Recognition of a Novosphingobium plasmid stabilization protein by a minibinder

The surface covered by the binder ran from a helix of the target, across a loop bearing a tyrosine, onto strands where an exposed leucine lay among arginines. The target was a plasmid stabilization protein from an unclassified Novosphingobium, and the binder was a helical protein of 94 residues.

Target sequence: MHEVRISRQAQADLEEIQLRSLTEFGAPTTRAFMAGFDDIFARLKMYPLVGRVRPEYGRNVRSCLRAPYLVLYRFEADIVSIQRILHSSRRTEPLGKGEP

Starting binder sequence: MDKFEELEKIVEKYLGKKEAELFAKEIKEAREFNKKNPENAEEDIDDLVYDIGGLVKEALKNGKEDVLKDKKEAEEMLKELEKITTNKDLLKEQ

This is the structural model for those sequences.
């Protein structure tokens, strides 16, 4: 298994997703939905090269789908780094809002 | 039959129990979202096909025993996945 690290930006994305889901769907649905991201992270621990290559988002960036969200990650030096988790309405928006 | 249902049948047919259940859940959730937002359906199908096909290819390379019910069926599964997507280059390696 490989290490999975969640960037501060991806942590903020998850918190925003959780808040939106609570407002729209309530707590039980939100808990089940958020658990689906943990399932994706577990898959990436085992199979870091499974994701679709996404050079438009940067060097070594790959993605996995968790509709309506796209999980963007890098795999470098045996570490999976979760970079962003973007809603489908934001997939065409440029990255690079001054984030480190 | 819609393409999400076709994907569900493919993963149930070829994948081991654990992976089949996980992808069936992801496919079902994508299907529900796309009922309200049908404009994303083709891209979500392509992304699901890529994720599933990528898993099959990685499992063959890494020798993990429980991802596929039968490793000899991997090529047939990939052919069935290709038929679902309209992007014929989707499962080609970069």

The binder's second helix faced target Asp39, Arg43, Arg66 and Pro68. Its third helix passed from target Arg52, Arg54 and Arg91 over Leu65 to Tyr47. All structures and effects on binding were computed rather than measured, and may be mistaken. Each mutant carried one or two substitutions in the binder and was compared with the template, the best design up to that point.

1. Asn34Ala, in the second helix, left the predicted affinity about the same. Neither side chain made lasting contact with the target, which probably explains the tolerance. Neighbouring binder Phe33 gained a contact with target Ser88 to no evident benefit, and the starting design remained the template.

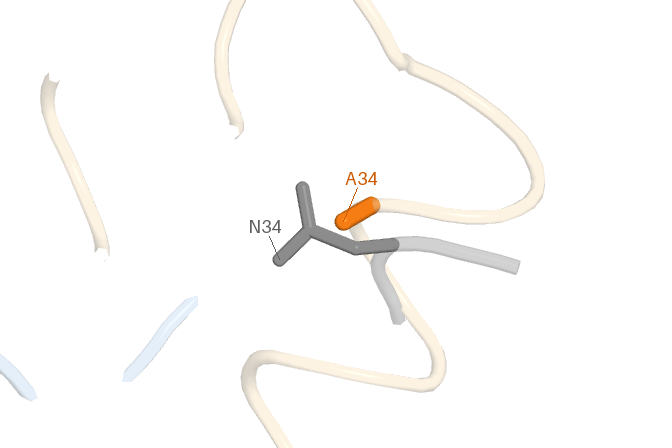
Asn34Ala, with the old side chain gray and the new one orange; target residues, blue in the close-ups, are here too distant to be drawn. Only one of the repeated predictions is pictured each time, with dashes for its possible hydrogen bonds; the text counts only contacts that most of the models share.

2. Leu48Trp, in the third helix, scored far below the template. The leucine had rested against target Leu65 in a hydrophobic pairing, and the mutant could not be placed reliably on the target. The indole ring may have been too large for the space between the proteins.

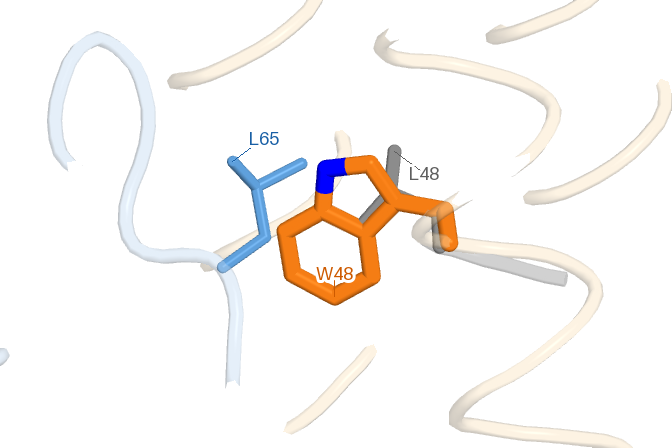
Leu48Trp beside target Leu65.

3. With Glu43Gln and Leu48Phe, both in the third helix, the modelled interaction became much weaker. The first substitution removed the charge that had paired with target Arg91, and the second enlarged the side chain facing target Leu65. No dependable arrangement of the complex emerged, and either lost attraction or crowding could have been responsible.

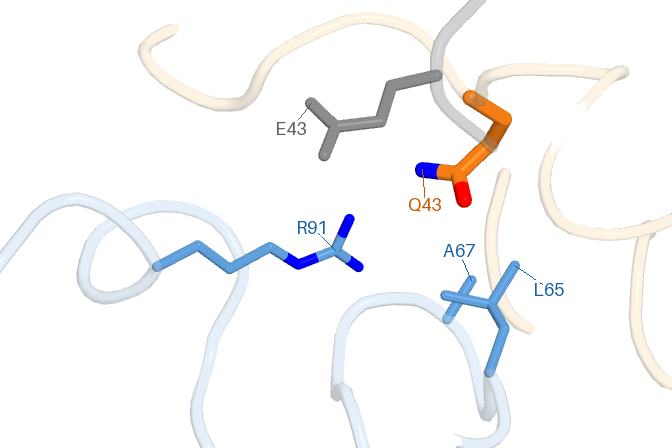
Glu43Gln, superimposed on the template's pose, with target Leu65, Ala67 and Arg91.

4. The mutant combining Glu26Met in the second helix with Val67Ala in a loop was predicted to bind far worse. Binder Glu26 had formed a salt bridge with target Arg43, whereas Val67 had only grazed target Tyr47. Loss of the charge seemed the likelier cause, but the substitutions were not separated and the mutant's position on the target was uncertain.

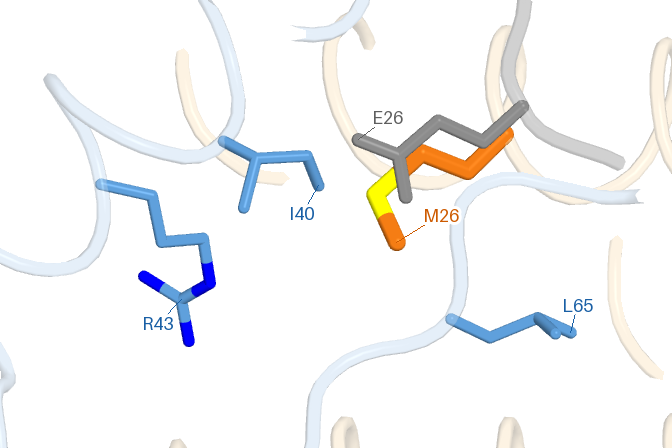
Glu26Met with target Ile40, Arg43 and Leu65.

5. Glu26Lys with Leu48Ala was greatly inferior by the score. Lysine put a positive charge where an acid had met target Arg43, and alanine removed most of the side chain that had touched target Leu65. Repulsion and lost hydrophobic contact were both plausible, although there was no trustworthy model of the complex in which to examine them.

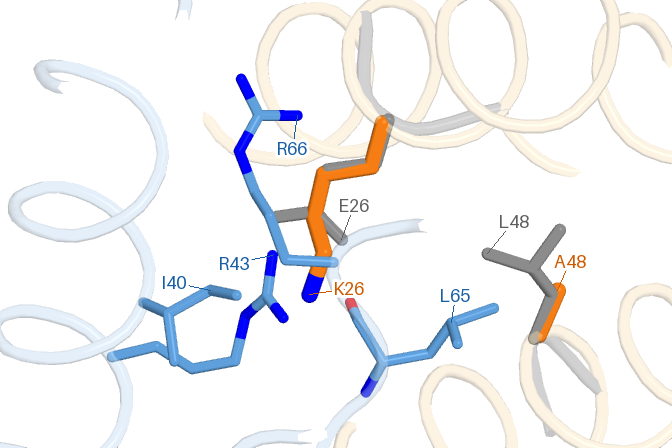
Glu26Lys and Leu48Ala, superimposed on the template's pose, with target Ile40, Arg43, Leu65 and Arg66.

6. Lys25His in the second helix, together with Glu43Asp in the third, lowered the predicted affinity. Binder Lys25 had paired with target Asp39 while lying near the like charge of Arg66; histidine lost the pairing and only brushed Arg66. The shortened acid at position 43 gave up its salt bridge to target Arg91, scarcely reaching that residue or Arg52. Either loss could have accounted for the decline.

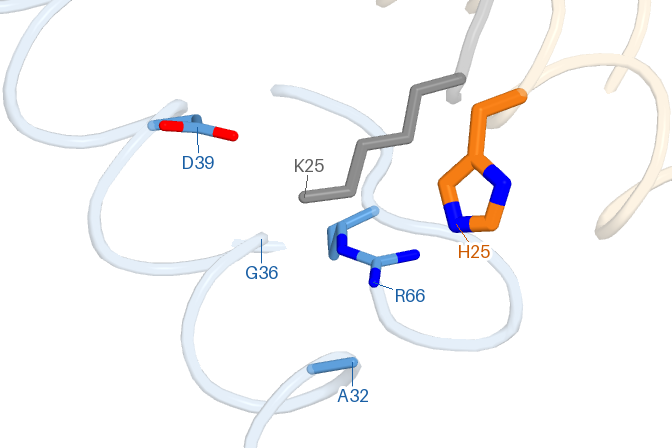
Lys25His with target Ala32, Gly36, Asp39 and Arg66.

7. Glu26Asp alone scored far below the template. Aspartate still formed the salt bridge with target Arg43, so the contacts did not explain the size of the loss. A side chain shorter by one methylene may have held the pair in a less favorable geometry.

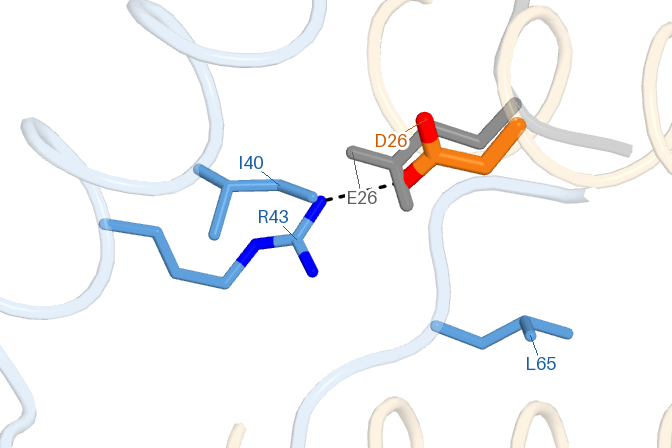
Glu26Asp with target Ile40, Arg43 and Leu65.

8. Ala30Phe in the second helix and Glu58Val in the third greatly weakened the modelled interaction. Binder Ala30 had lain just within reach of target Ala67, and Glu58 had rested on target Tyr47 and Leu49. The mutant had no well-defined placement. Phenylalanine may have crowded the interface, while valine, short and poorly suited to helices, may have failed to cover the target loop.

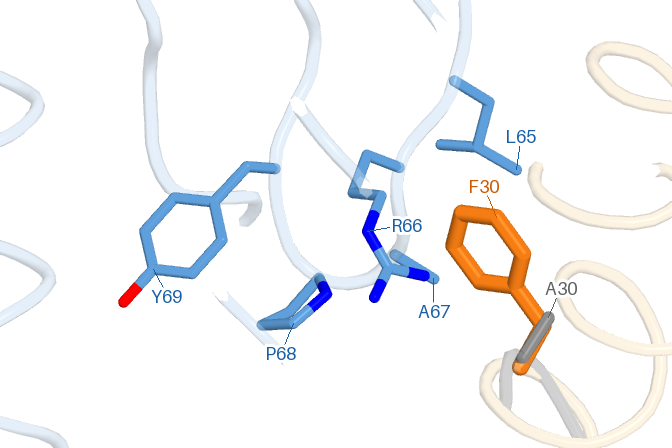
Ala30Phe, superimposed on the template's pose, with target Leu65, Arg66, Ala67, Pro68 and Tyr69.

9. Leu22Tyr with Phe23Ala, adjacent in the second helix, was predicted to bind worse. Tyrosine kept the leucine's contact with target Asp39 and also reached Arg43, but alanine lost the contact that the phenyl ring had made with that arginine. Binder Glu26 switched from target Arg43 to Arg66, and binder Glu19 paired with Arg43 instead. The new arrangement apparently did not make up for the old.

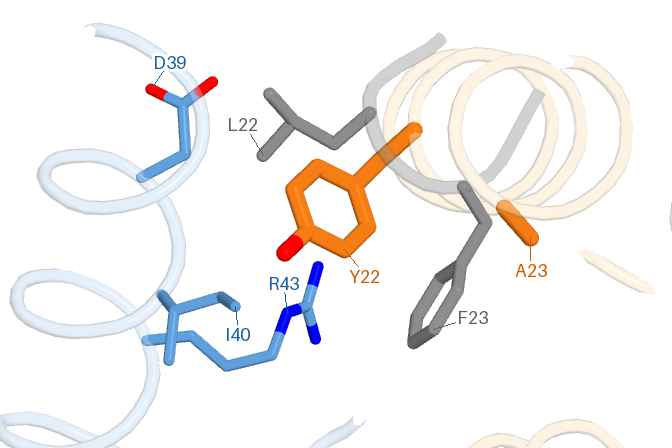
Leu22Tyr and Phe23Ala with target Asp39, Ile40 and Arg43.

10. Phe33His, in the second helix, scored about level with the template. Histidine preserved the contact with target Pro68 and extended it to Ala67. Flat rings commonly lie well against proline, and either ring seemed adequate here. The substitution was not retained.

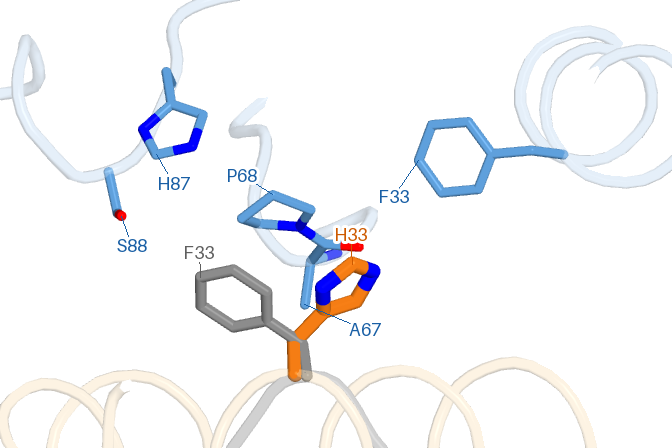
Binder Phe33His with target Ala67, Pro68, His87 and Ser88.

11. Asn62Gln in the third helix, with Asp70Arg in a loop, raised the predicted affinity. Asparagine had hardly reached target Tyr47; the longer glutamine lay against it and formed a hydrogen bond to the backbone of target Met46. Binder Ala59 also came against Tyr47. Position 70 had no persistent contact before or after, which pointed toward the glutamine, although a contribution from the charge reversal could not be excluded. This mutant became the template.

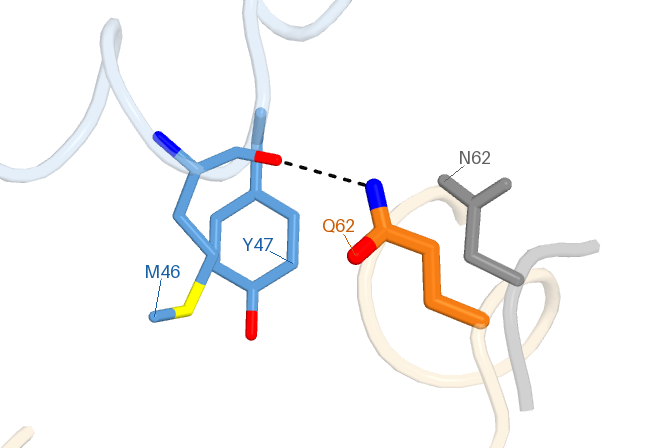
Asn62Gln with target Met46 and Tyr47.

12. Asp51Asn with Glu58Gln, both in the third helix, was superior by the score. Binder Asp51 had touched target Cys64 and hydrogen-bonded to the backbone of Leu65; asparagine lost the former contact but bonded to the backbones of both Val50 and Leu65. Gln58 stayed against target Tyr47 and Leu49 and gained a bond to the Leu49 backbone. Elsewhere, binder Tyr50 reached target Val50, and binder Asn40 lost its bond to target Ser88. Amides can donate hydrogen bonds where carboxylates cannot, which may have helped at either position. Both substitutions were carried forward.

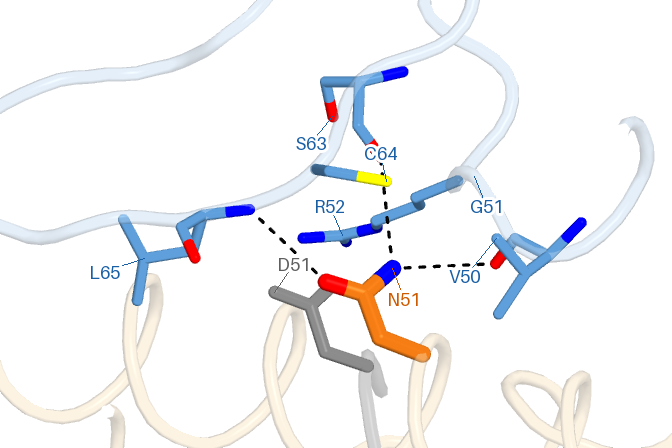
Asp51Asn with target Val50, Gly51, Cys64 and Leu65.

13. Predicted affinity was far lower for Ala30Met with Gln58Val. Binder Ala30 had made only glancing contact with target Leu65 and Ala67, and valine could not supply the glutamine's hydrogen bond to target Leu49. The complex could not be modelled with confidence. As in mutant 8, a larger residue at 30 accompanied valine at 58, so their effects remained entangled.

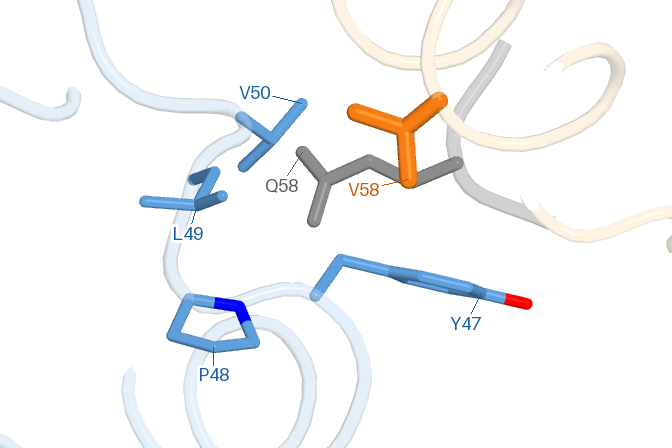
Gln58Val with target Tyr47, Pro48, Leu49 and Val50.

14. Lys61Glu, in the third helix, made no appreciable difference to the modelled interaction. Neither residue engaged the target steadily, which probably explains why a charge reversal was tolerated next to binder Gln62. The template was kept.

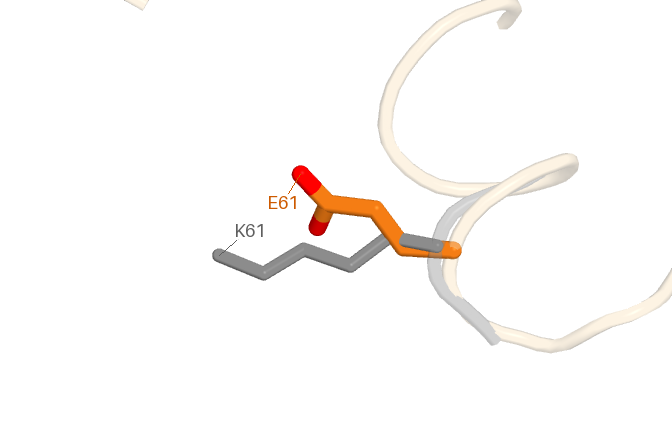
Lys61Glu, with no target residue near enough to be drawn.

15. Asp47Trp, in the third helix, was predicted to bind much worse. Aspartate had formed salt bridges with target Arg52 and Arg54 while touching Leu65. Tryptophan lay against these residues and Leu70, but offered the arginines no countercharge. Binder Glu43 lost its bridge to target Arg54 and paired with Arg91, while binder Glu93 paired with target Arg52. Broader contact and rearranged pairs were apparently no substitute for an acid within this basic cluster.

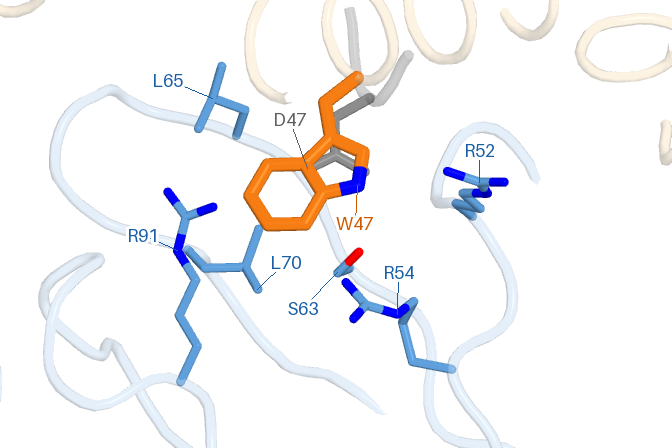
Asp47Trp with target Arg52, Arg54, Leu65, Leu70 and Arg91.

16. Phe33Tyr was roughly equal to the template by the score and was not adopted. In this template the ring touched target Pro68, His87 and Ser88; tyrosine kept those contacts and added a hydrogen bond to Ser88. That bond may have done little more than replace bonds to water.

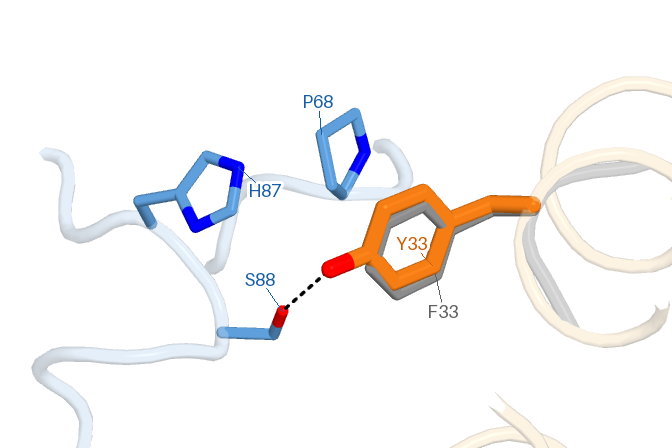
Phe33Tyr with target Pro68, His87 and Ser88.

17. With Asp44Met, in the third helix, predicted affinity was essentially unchanged. Methionine gave up the salt bridge to target Arg91, kept the contact with Leu65 and reached Ala67. Binder Glu43 and Asp47 both took up pairing with Arg91, so the neighbouring acids may have compensated. The template kept its aspartate.

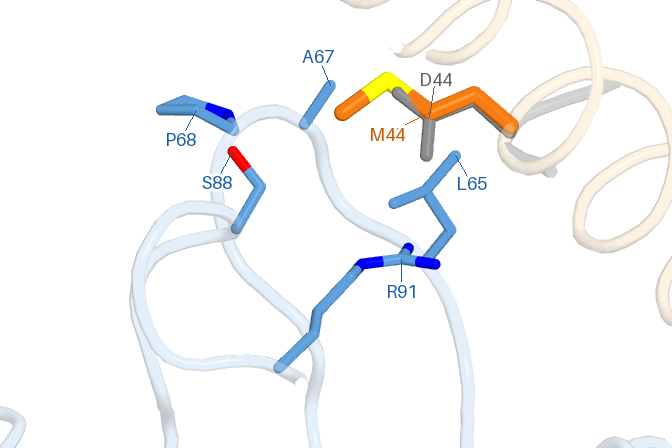
Asp44Met with target Leu65, Ala67, Pro68, Ser88 and Arg91.

18. Asn51Glu strengthened the modelled interaction. Glutamate kept the hydrogen bond to the backbone of target Leu65 and lost that to Val50, but lay against both Val50 and Cys64. Binder Glu43 and Asp47 also gained salt bridges to target Arg91, this time with Asp44 still present. Since the original aspartate had carried the same charge, the advantage plausibly involved glutamate's longer reach. The substitution was retained.

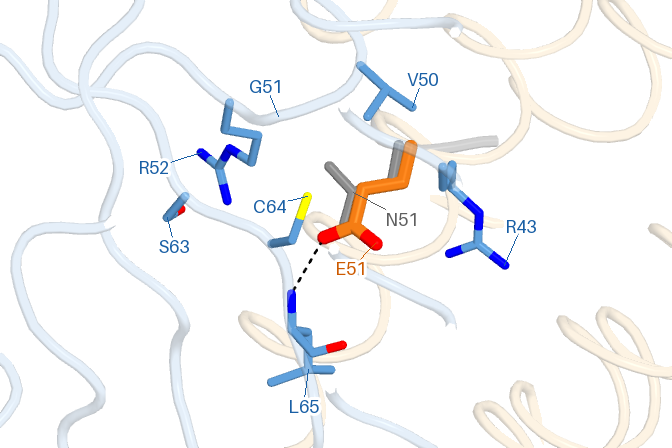
Asn51Glu with target Arg43, Val50, Cys64 and Leu65.

Mutant 18 was the best design overall. It scored far above the starting binder, and its interface was predicted with confidence. It differed from the start by Asp51Glu, Glu58Gln, Asn62Gln and Asp70Arg.

Final binder sequence: MDKFEELEKIVEKYLGKKEAELFAKEIKEAREFNKKNPENAEEDIDDLVYEIGGLVKQALKQGKEDVLKRKKEAEEMLKELEKITTNKDLLKEQ

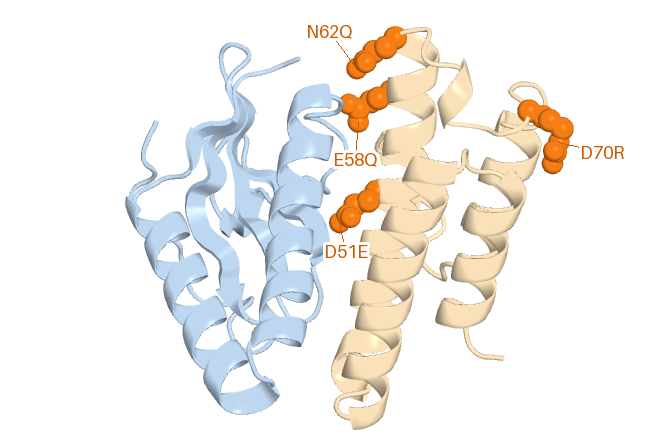
The final complex, with the target pale blue, the binder pale orange and the side chains that differ from the start as orange spheres.

The predictions favored a binder that met the target's arginines with well-placed acids: Glu26 against target Arg43, and Asp47, supported by Glu43, against target Arg52, Arg54 and Arg91. Between these charged regions they favored leucine at binder position 48, against target Leu65. They also favored long polar side chains able to lie on the surface and bond to its backbone: Glu51 to target Leu65, Gln58 to target Leu49 and Gln62 to target Met46, although each glutamine had arrived with another substitution. Binder position 33 accepted each ring tried, and positions 34, 44 and 61 tolerated their replacements without gain.

The clearest changes to avoid were shortening the acid at binder position 26 and placing tryptophan at 47 or 48. Paired substitutions cautioned, less decisively, against removing Phe23 or Lys25, shortening or neutralizing Glu43, and combining a bulky residue at 30 with valine at 58.